A nanobody against the helical face of Pcc1

The starting design was a 115-residue nanobody (VHH) that sat against a helical surface of transcription factor Pcc1 from a Candidatus Lokiarchaeota archaeon. All structures and binding outcomes described here were computed by prediction, and none was measured in an experiment.

Target sequence: MSEISNYTIESRVKFNFSTSKLCNLSYNSFSPEMRDLDTKRSKTTMEKRDNSLIFTIQATDITAFRASVNDLIMFGKIIDDCMEIINNP

Starting nanobody: QVQLVESGGALVQPGGSLRLSCAASGFTGPPLAARWYRQAPGKEREWVAGMFLKINRPSYEDSVKGRFTISRDDARNTVYLQMNSLKPEDTAVYYCNVISDREYWGQGTQVTVSS

Co-folded model of the target and the binder:
């Protein structure tokens, strides 16, 4: 994994879950794929805390940051789909 | 009942190619993600490739990038792993993993890369 040096933008995004089961399922669903998000200009990390997933984006410029935010929004859509399937079987 | 059936494993020479298939059935809603894992004798199961099915976004473990391609055929409800430039270290049982309301696993298909 490459480490971002000289980044100028850092952002944290927190997804809160109503249950630990859904949080754990979501964490496990994204965990291996997180390795493949990093670029030379942006790094995204994920940690699980209580019933939340916390994503930290570190980027060298606004263009790289925007790309990483778009990735995170797509993950949010997938989490919403997962919650919808579980809650509406 | 949800079922995942892998196929396509074979004995192949180094440098050869194989395409693995994972046929899925019995899902009540659309799956979210599909993945391939592998387990060599005496080793822990390791992630090889994955895809978020709704957005068609693949990802790969570093040692297979450029050689393996994950893809899918929605009409057949099947996910594929195209494996090119195979090496002896790719020898393993390959498992399909699908994420939906929970995690589902197939039974595995053996890939052997040997002279």
């Amino acid at each position: 994994m490459s480490e971002i040096s000289n980044y100028t933008i850092e952002s944290r995004v927190k997804f809160n879950f109503s249950t630990s089961k859904l949080c754990n399922l979501s964490y496990n669903s994204f965990s291996p794929e997180m390795r493949d998000l990093d670029t030379k200009r942006s790094k995204t990390t994920m940690e699980k805390r209580d019933n939340s997933l916390i994503f930290t984006i570190q980027a060298t410029d606004i263009t790289a940051f925007r790309a990483s935010v778009n990735d995170l929004i797509m993950f949010g859509k997938i989490i919403d789909d997962c919650m919808e399937i579980i809650n509406n079987p | 009942q949800v079922q995942l059936v892998e196929s396509g494993g074979a004995l192949v020479q180094p440098g050869g190619s194989l395409r693995l298939s994972c046929a899925a059935s019995g899902f009540t809603g659309p799956p979210l993600a599909a993945r391939w894992y592998r387990q060599a004798p005496g080793k822990e199961r390791e992630w090889v490739a994955g895809m978020f099915l709704k957005i068609n976004r693949p990802s790969y473990e570093d040692s297979v990038k450029g050689r393996f391609t994950i893809s899918r055929d929605d009409a057949r409800n099947t996910v594929y792993l195209q494996m090119n430039s195979l090496k002896p270290e790719d020898t393993a049982v390959y498992y399909c993993n699908v994420i939906s309301d929970r995690e589902y696993w197939g039974q595995g298909t053996q890939v052997t890369v040997s002279s």

Residues are numbered sequentially along each chain, without an antibody numbering scheme. In CDR1, the binder's Leu32 rested on the target's Asp81 and Cys82, while its Arg35 hydrogen-bonded to the backbone of Asn28 and Ser29 and formed a salt bridge with Glu33. In CDR2, Phe52 lay against the target's Phe30, Glu33, Phe75 and Ile78, and Ile55 against Met74. Lys54 and Arg57 paired with the target's Asp81 and Asp71, and Ser59 touched Asp36. From the framework, Trp47 covered the target's Pro32 and Glu33, and Lys65 paired with Asp36. This design served as the current lead at the outset.

The first candidate, S59Q, was expected to weaken the complex with the target. The binder's Ser59 had lain against the target's Asp36, but with the longer, flexible glutamine the nanobody could not be placed reliably. There were therefore no new contacts to explain the loss, and serine stayed.

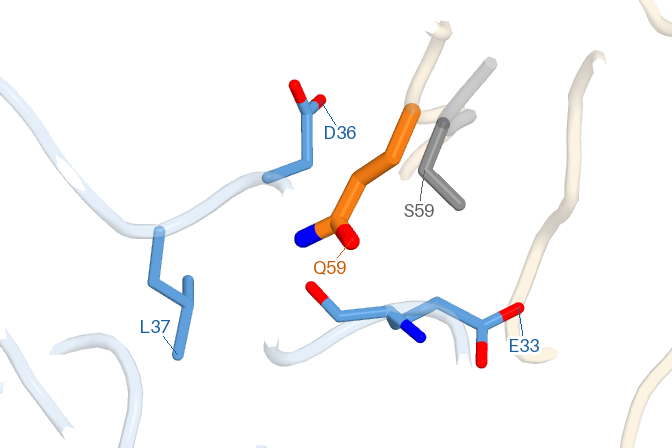
S59Q is shown near the target's Glu33, Asp36 and Leu37, with the old side chain in gray, the new one in orange and target residues in blue. In every panel, a dashed line is a polar contact in that particular model; only those that persist from model to model count as bonds in the text.

For K54Y, the prediction was a weaker interaction than that of the current lead. The binder's Lys54 had formed a salt bridge with the target's Asp81, which a neutral tyrosine cannot reproduce. No dependable pose emerged, so the missing charge was a plausible cause, though the ring's bulk may also have mattered. Lysine was retained.

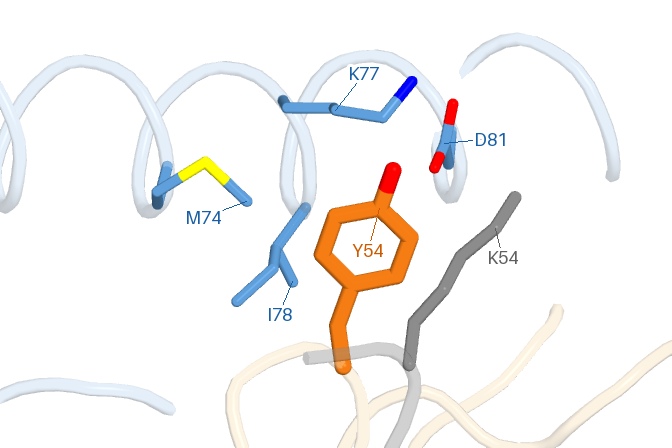
K54Y is shown with the target's Met74, Lys77, Ile78 and Asp81.

With S100A, predicted affinity for the target was about the same. Ser100, in the binder's CDR3, had only grazed the target's Leu25, Cys82 and Ile85, and alanine grazed Leu25 alone. A hydroxyl at the edge of the interface apparently contributed little. The mutation was not carried forward.

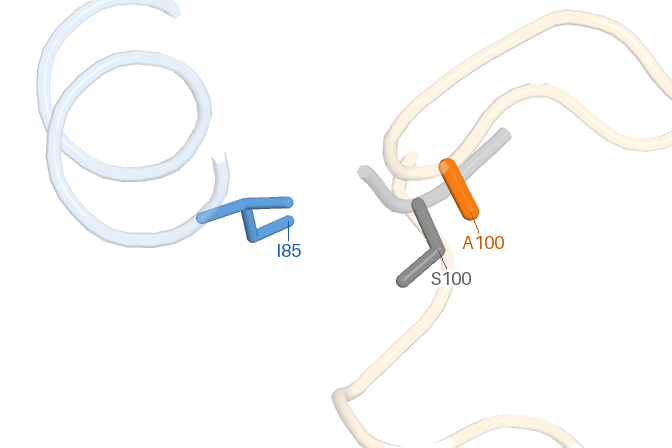
S100A is shown beside the target's Ile85.

Given A33T, the nanobody was predicted to bind the target better. Ala33 in CDR1 had made no consistent contact, whereas threonine hydrogen-bonded to the backbone of the target's Ser29. The binder's Ile99 also settled against the target's Leu25. Threonine adds a hydroxyl with little extra bulk, which probably let it reach the backbone without crowding its neighbors. This candidate became the current lead.

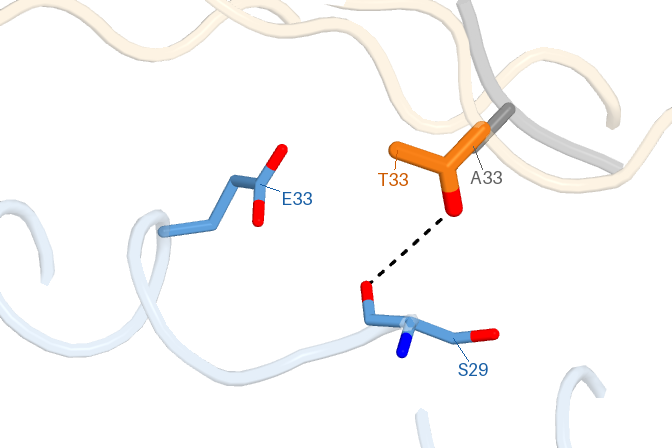
A33T is shown with the target's Ser29 and Glu33.

R35L was expected to weaken binding greatly. In the current lead, the binder's Arg35 donated hydrogen bonds to the backbone of the target's Asn28 and Ser29, lay against Pro32 and Glu33, and paired with the charge of Glu33. A leucine side chain offers neither donors nor charge, and the candidate had no credible pose. Losing these polar links together was the likely cause, and arginine stayed.

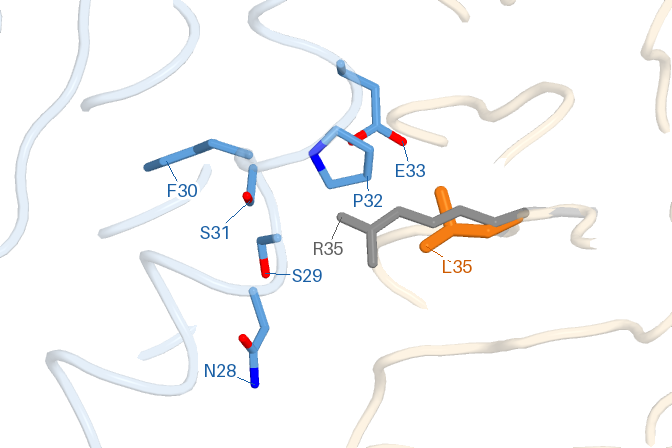
R35L, laid onto the earlier design's pose, is shown with the target's residues Asn28 through Glu33.

The next candidate, T33H, was predicted to form a much weaker complex. The binder's Thr33 had bonded to the backbone of the target's Ser29, but histidine left the docking uncertain. Imidazole can also make hydrogen bonds, so its size and geometry seemed a likelier obstacle than any lack of polarity. The current lead kept threonine.

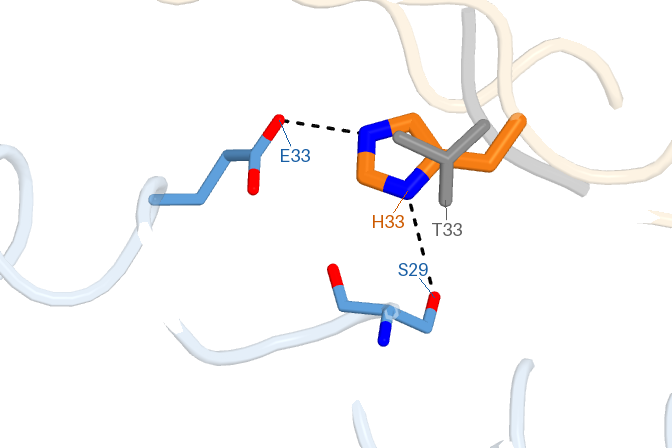
T33H is shown with the target's Ser29 and Glu33.

L32I strengthened the modelled interaction with the target. The binder's Leu32 had rested on the target's Asp81, Cys82 and Ile85, and isoleucine touched the same residues. Elsewhere, the binder's Phe52 gained contact with the target's Met74. Moving the side-chain branch closer to the backbone may have subtly reseated the loop, but the local contacts did not explain the gain. This candidate, carrying L32I/A33T, became the current lead.

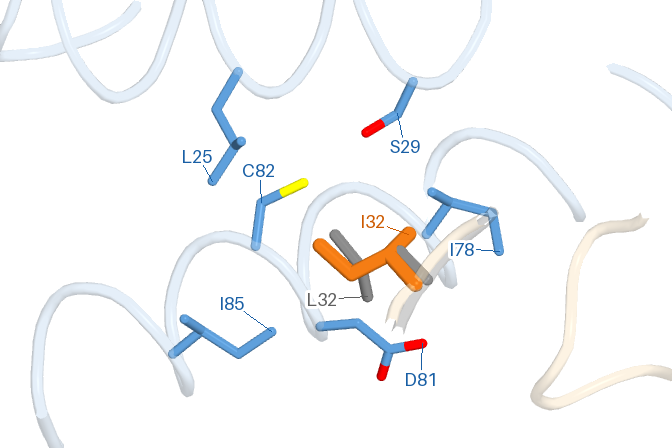
L32I is shown among the target's Leu25, Ser29, Ile78, Asp81, Cys82 and Ile85.

After F52Y, computed affinity was roughly maintained. The binder's Phe52 had been nestled against the target's Phe30, Glu33, Met74, Phe75 and Ile78. Tyrosine kept Glu33, Phe75 and Ile78 and gave up Phe30 and Met74, but it met Ser29 and hydrogen-bonded to its backbone. The new polar contact seemed to offset the lost nonpolar ones, and phenylalanine remained in place.

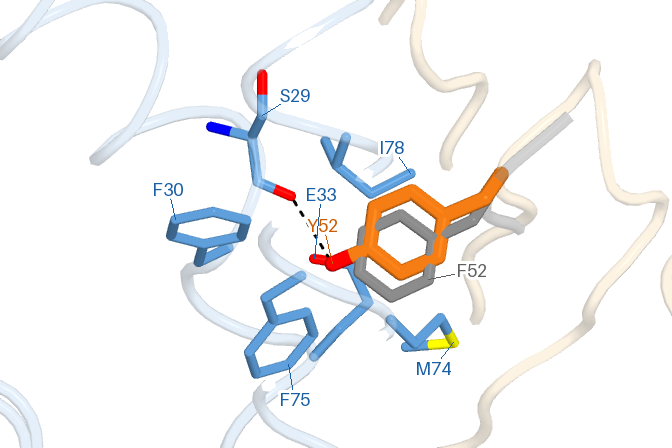
F52Y is shown with the target's Ser29, Phe30, Glu33, Met74, Phe75 and Ile78.

With R35N, the nanobody was expected to bind far worse than the current lead, and it could not be docked with any certainty. Asparagine can donate hydrogen bonds, but it is short and neutral, whereas the binder's Arg35 had reached both the backbone of the target's Asn28 and Ser29 and the carboxylate of Glu33. Together with the leucine result, this suggested a need for reach and positive charge beyond mere polarity. Arginine was kept.

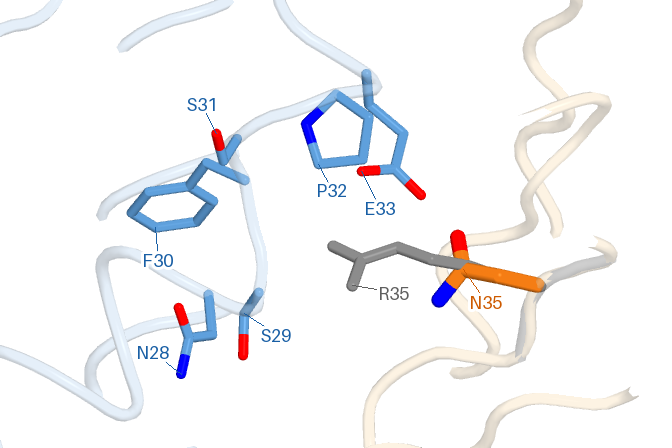
R35N, laid onto the earlier design's pose, is shown with the target's residues Asn28 through Glu33.

F52L was expected to weaken binding. Leucine held on to the target's Glu33 and Ile78 but lost the contacts that the binder's phenylalanine had made with Phe30, Met74 and Phe75. The binder's Thr33 came to rest on the target's Ser29, which did not make up the difference. A smaller aliphatic group apparently covered this patch less well than a ring, and the mutation was dropped.

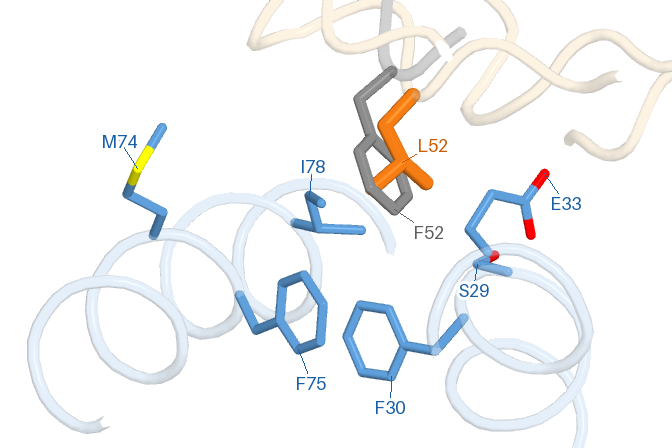
F52L is shown with the target's Ser29, Phe30, Glu33, Met74, Phe75 and Ile78.

I99P was predicted to weaken the complex. Ile99 in CDR3 had lightly brushed the target's Leu25, Asn28 and Ser29. Proline pressed against Asn28, while the binder's Phe52 lost touch with the target's Met74. Because proline restricts the backbone and has no amide hydrogen, it may have shifted the loop at a cost to packing elsewhere. The current lead was unchanged.

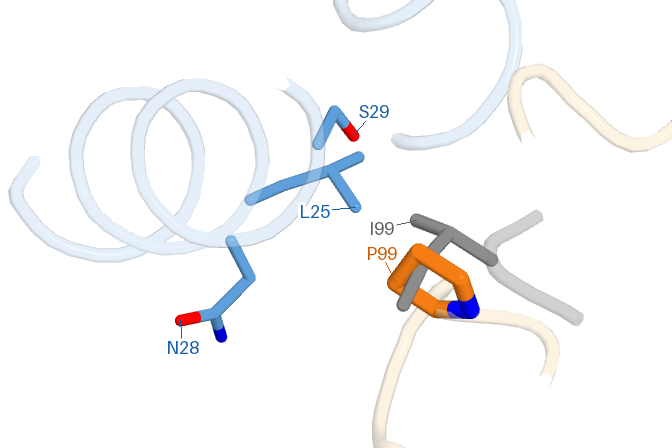
I99P is shown with the target's Leu25, Asn28 and Ser29.

For T33Y, the predicted interaction was much weaker, and no trustworthy pose was found. In the current lead, the binder's Thr33 only skimmed the target's Ser29 and Glu33, yet it was not freely replaceable. Alanine and threonine had both been accommodated while histidine and tyrosine had not, which pointed to a space too tight for a ring. Threonine stayed.

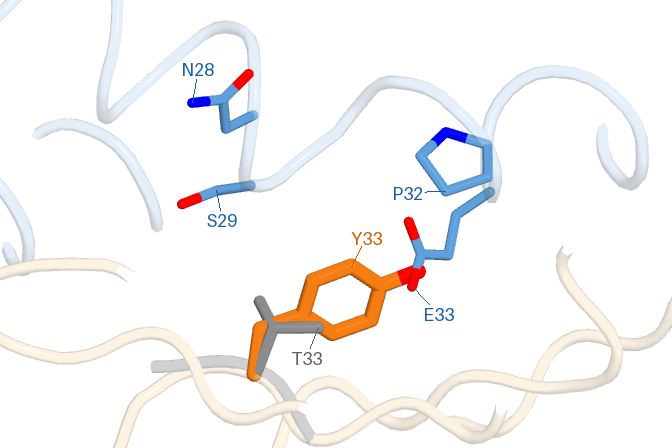
T33Y, laid onto the earlier design's pose, is shown with the target's Asn28, Ser29, Pro32 and Glu33.

With F52I, predicted affinity worsened. Of the target residues that the binder's Phe52 had touched, isoleucine reached only Glu33 and Phe75. The changes spread: the binder's Ile32 left the target's Ile85, Arg57 left Met74, and Trp47 exchanged Glu33 for the target's Arg35. As with leucine, hydrophobicity alone seemed a poor substitute for a broad aromatic face, and the candidate was set aside.

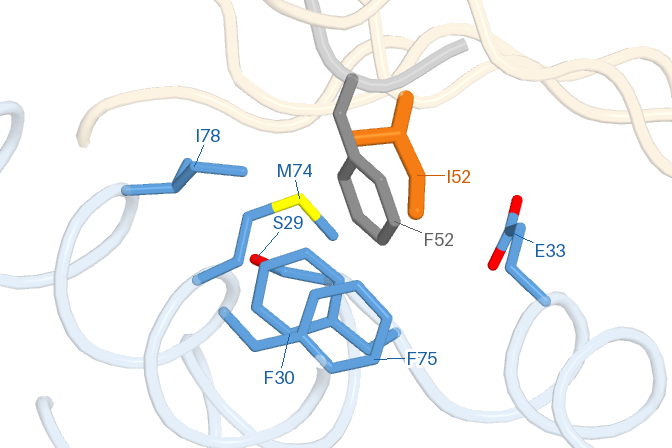
F52I is shown with the target's Ser29, Phe30, Glu33, Met74, Phe75 and Ile78.

Given S59F, the nanobody was predicted to bind far better. The binder's Ser59 had by then been touching the target's Glu33 and Asp36, and phenylalanine kept both while extending to Leu37 and Met74. The binder's Ile99 also gained contact with the target's Ser29, although Arg57 lost its salt bridge with Asp71. The ring probably covered nonpolar surface that serine was too small to reach and glutamine too polar to suit. This candidate became the current lead, now carrying L32I/A33T/S59F.

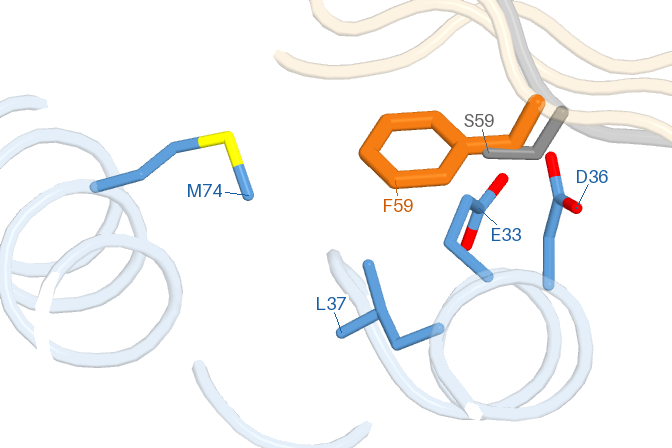
S59F is shown with the target's Glu33, Asp36, Leu37 and Met74.

F52L, now made alongside Phe59, was expected to weaken binding. This time the binder's leucine retained the target's Phe30, Phe75 and Ile78 but lost Glu33 and Met74. The salt bridge from the binder's Arg57 to the target's Asp71 returned without rescuing the candidate. In both backgrounds, leucine appeared unable to span the whole patch, so phenylalanine was kept.

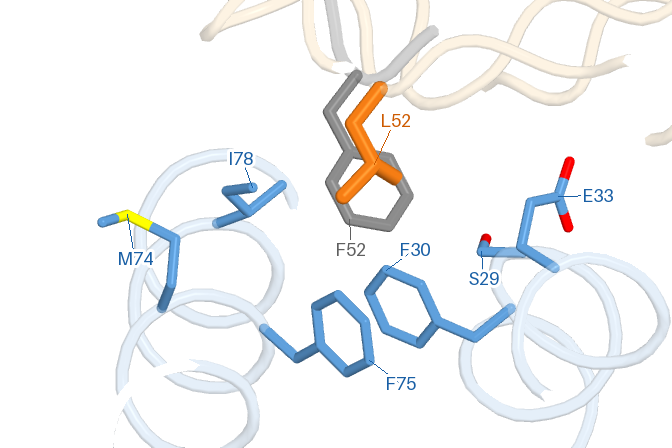
F52L is shown with the target's Ser29, Phe30, Glu33, Met74, Phe75 and Ile78.

F59V was predicted to give a much weaker complex than the current lead. Valine still touched the target's Glu33, Asp36 and Leu37 but fell short of Met74. The binder's Phe52 also lost Met74, Ile32 lost Asp81, and the backbone of Tyr60 lost a hydrogen bond to Asp36, although Arg57 regained its pairing with the target's Asp71. A small nonpolar group was apparently insufficient, suggesting that the ring's reach helped seat the surrounding interface. The mutation was not adopted.

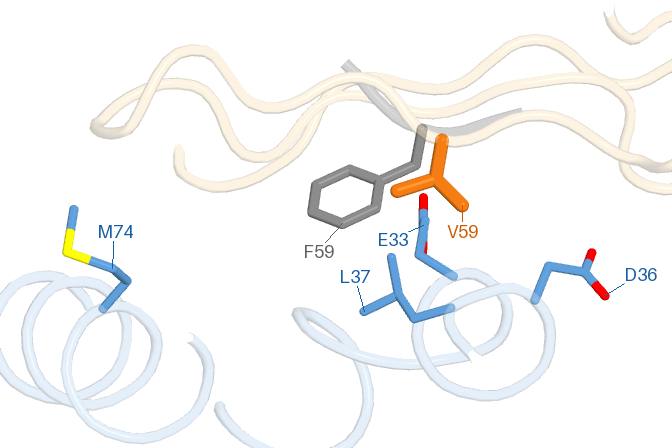
F59V is shown with the target's Glu33, Asp36, Leu37 and Met74.

The best design overall carried L32I/A33T/S59F. It was predicted to bind far better than the starting nanobody, and its interface was modelled with confidence.

Final nanobody: QVQLVESGGALVQPGGSLRLSCAASGFTGPPITARWYRQAPGKEREWVAGMFLKINRPFYEDSVKGRFTISRDDARNTVYLQMNSLKPEDTAVYYCNVISDREYWGQGTQVTVSS

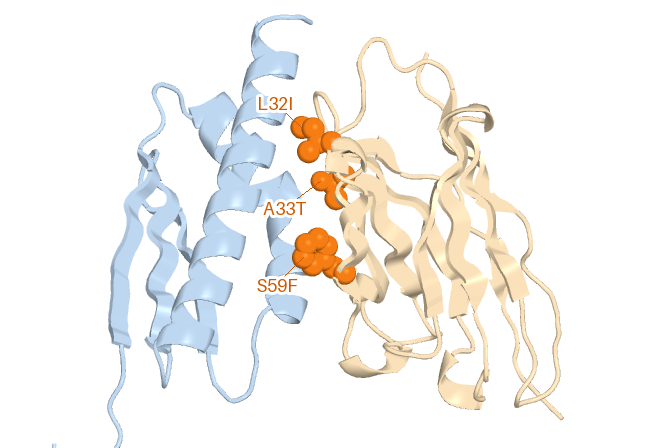
The whole final complex is shown with the target in pale blue, the binder in pale orange and the side chains that differ from the start as orange spheres.

Against this target, the predictions favored aromatic rings at binder positions 52 and 59. Phe52 covered the target's Phe30, Phe75 and Ile78, Phe59 covered Asp36 and Leu37, and both met Glu33 and Met74. Tyrosine served about equally well at 52. Beside these rings, the predictions favored the long, positively charged Arg35 on the binder, engaging the target's Glu33 and the backbone of Asn28 and Ser29. They also favored a small threonine at 33 near that backbone, isoleucine at 32 against the target's Leu25, Asp81, Cys82 and Ile85, and lysine at 54 opposite Asp81. The binder's Trp47, Ile55 and Lys65 contributed contacts but were never varied.

The predictions argued against aliphatic replacements at binder position 52, small or polar side chains at 59, rings at 33, shorter neutral residues at 35, tyrosine at 54 and proline at 99. Position 100 was indifferent to serine or alanine, and the salt bridge to the target's Asp71 appeared expendable when traded for broader packing around Leu37 and Met74.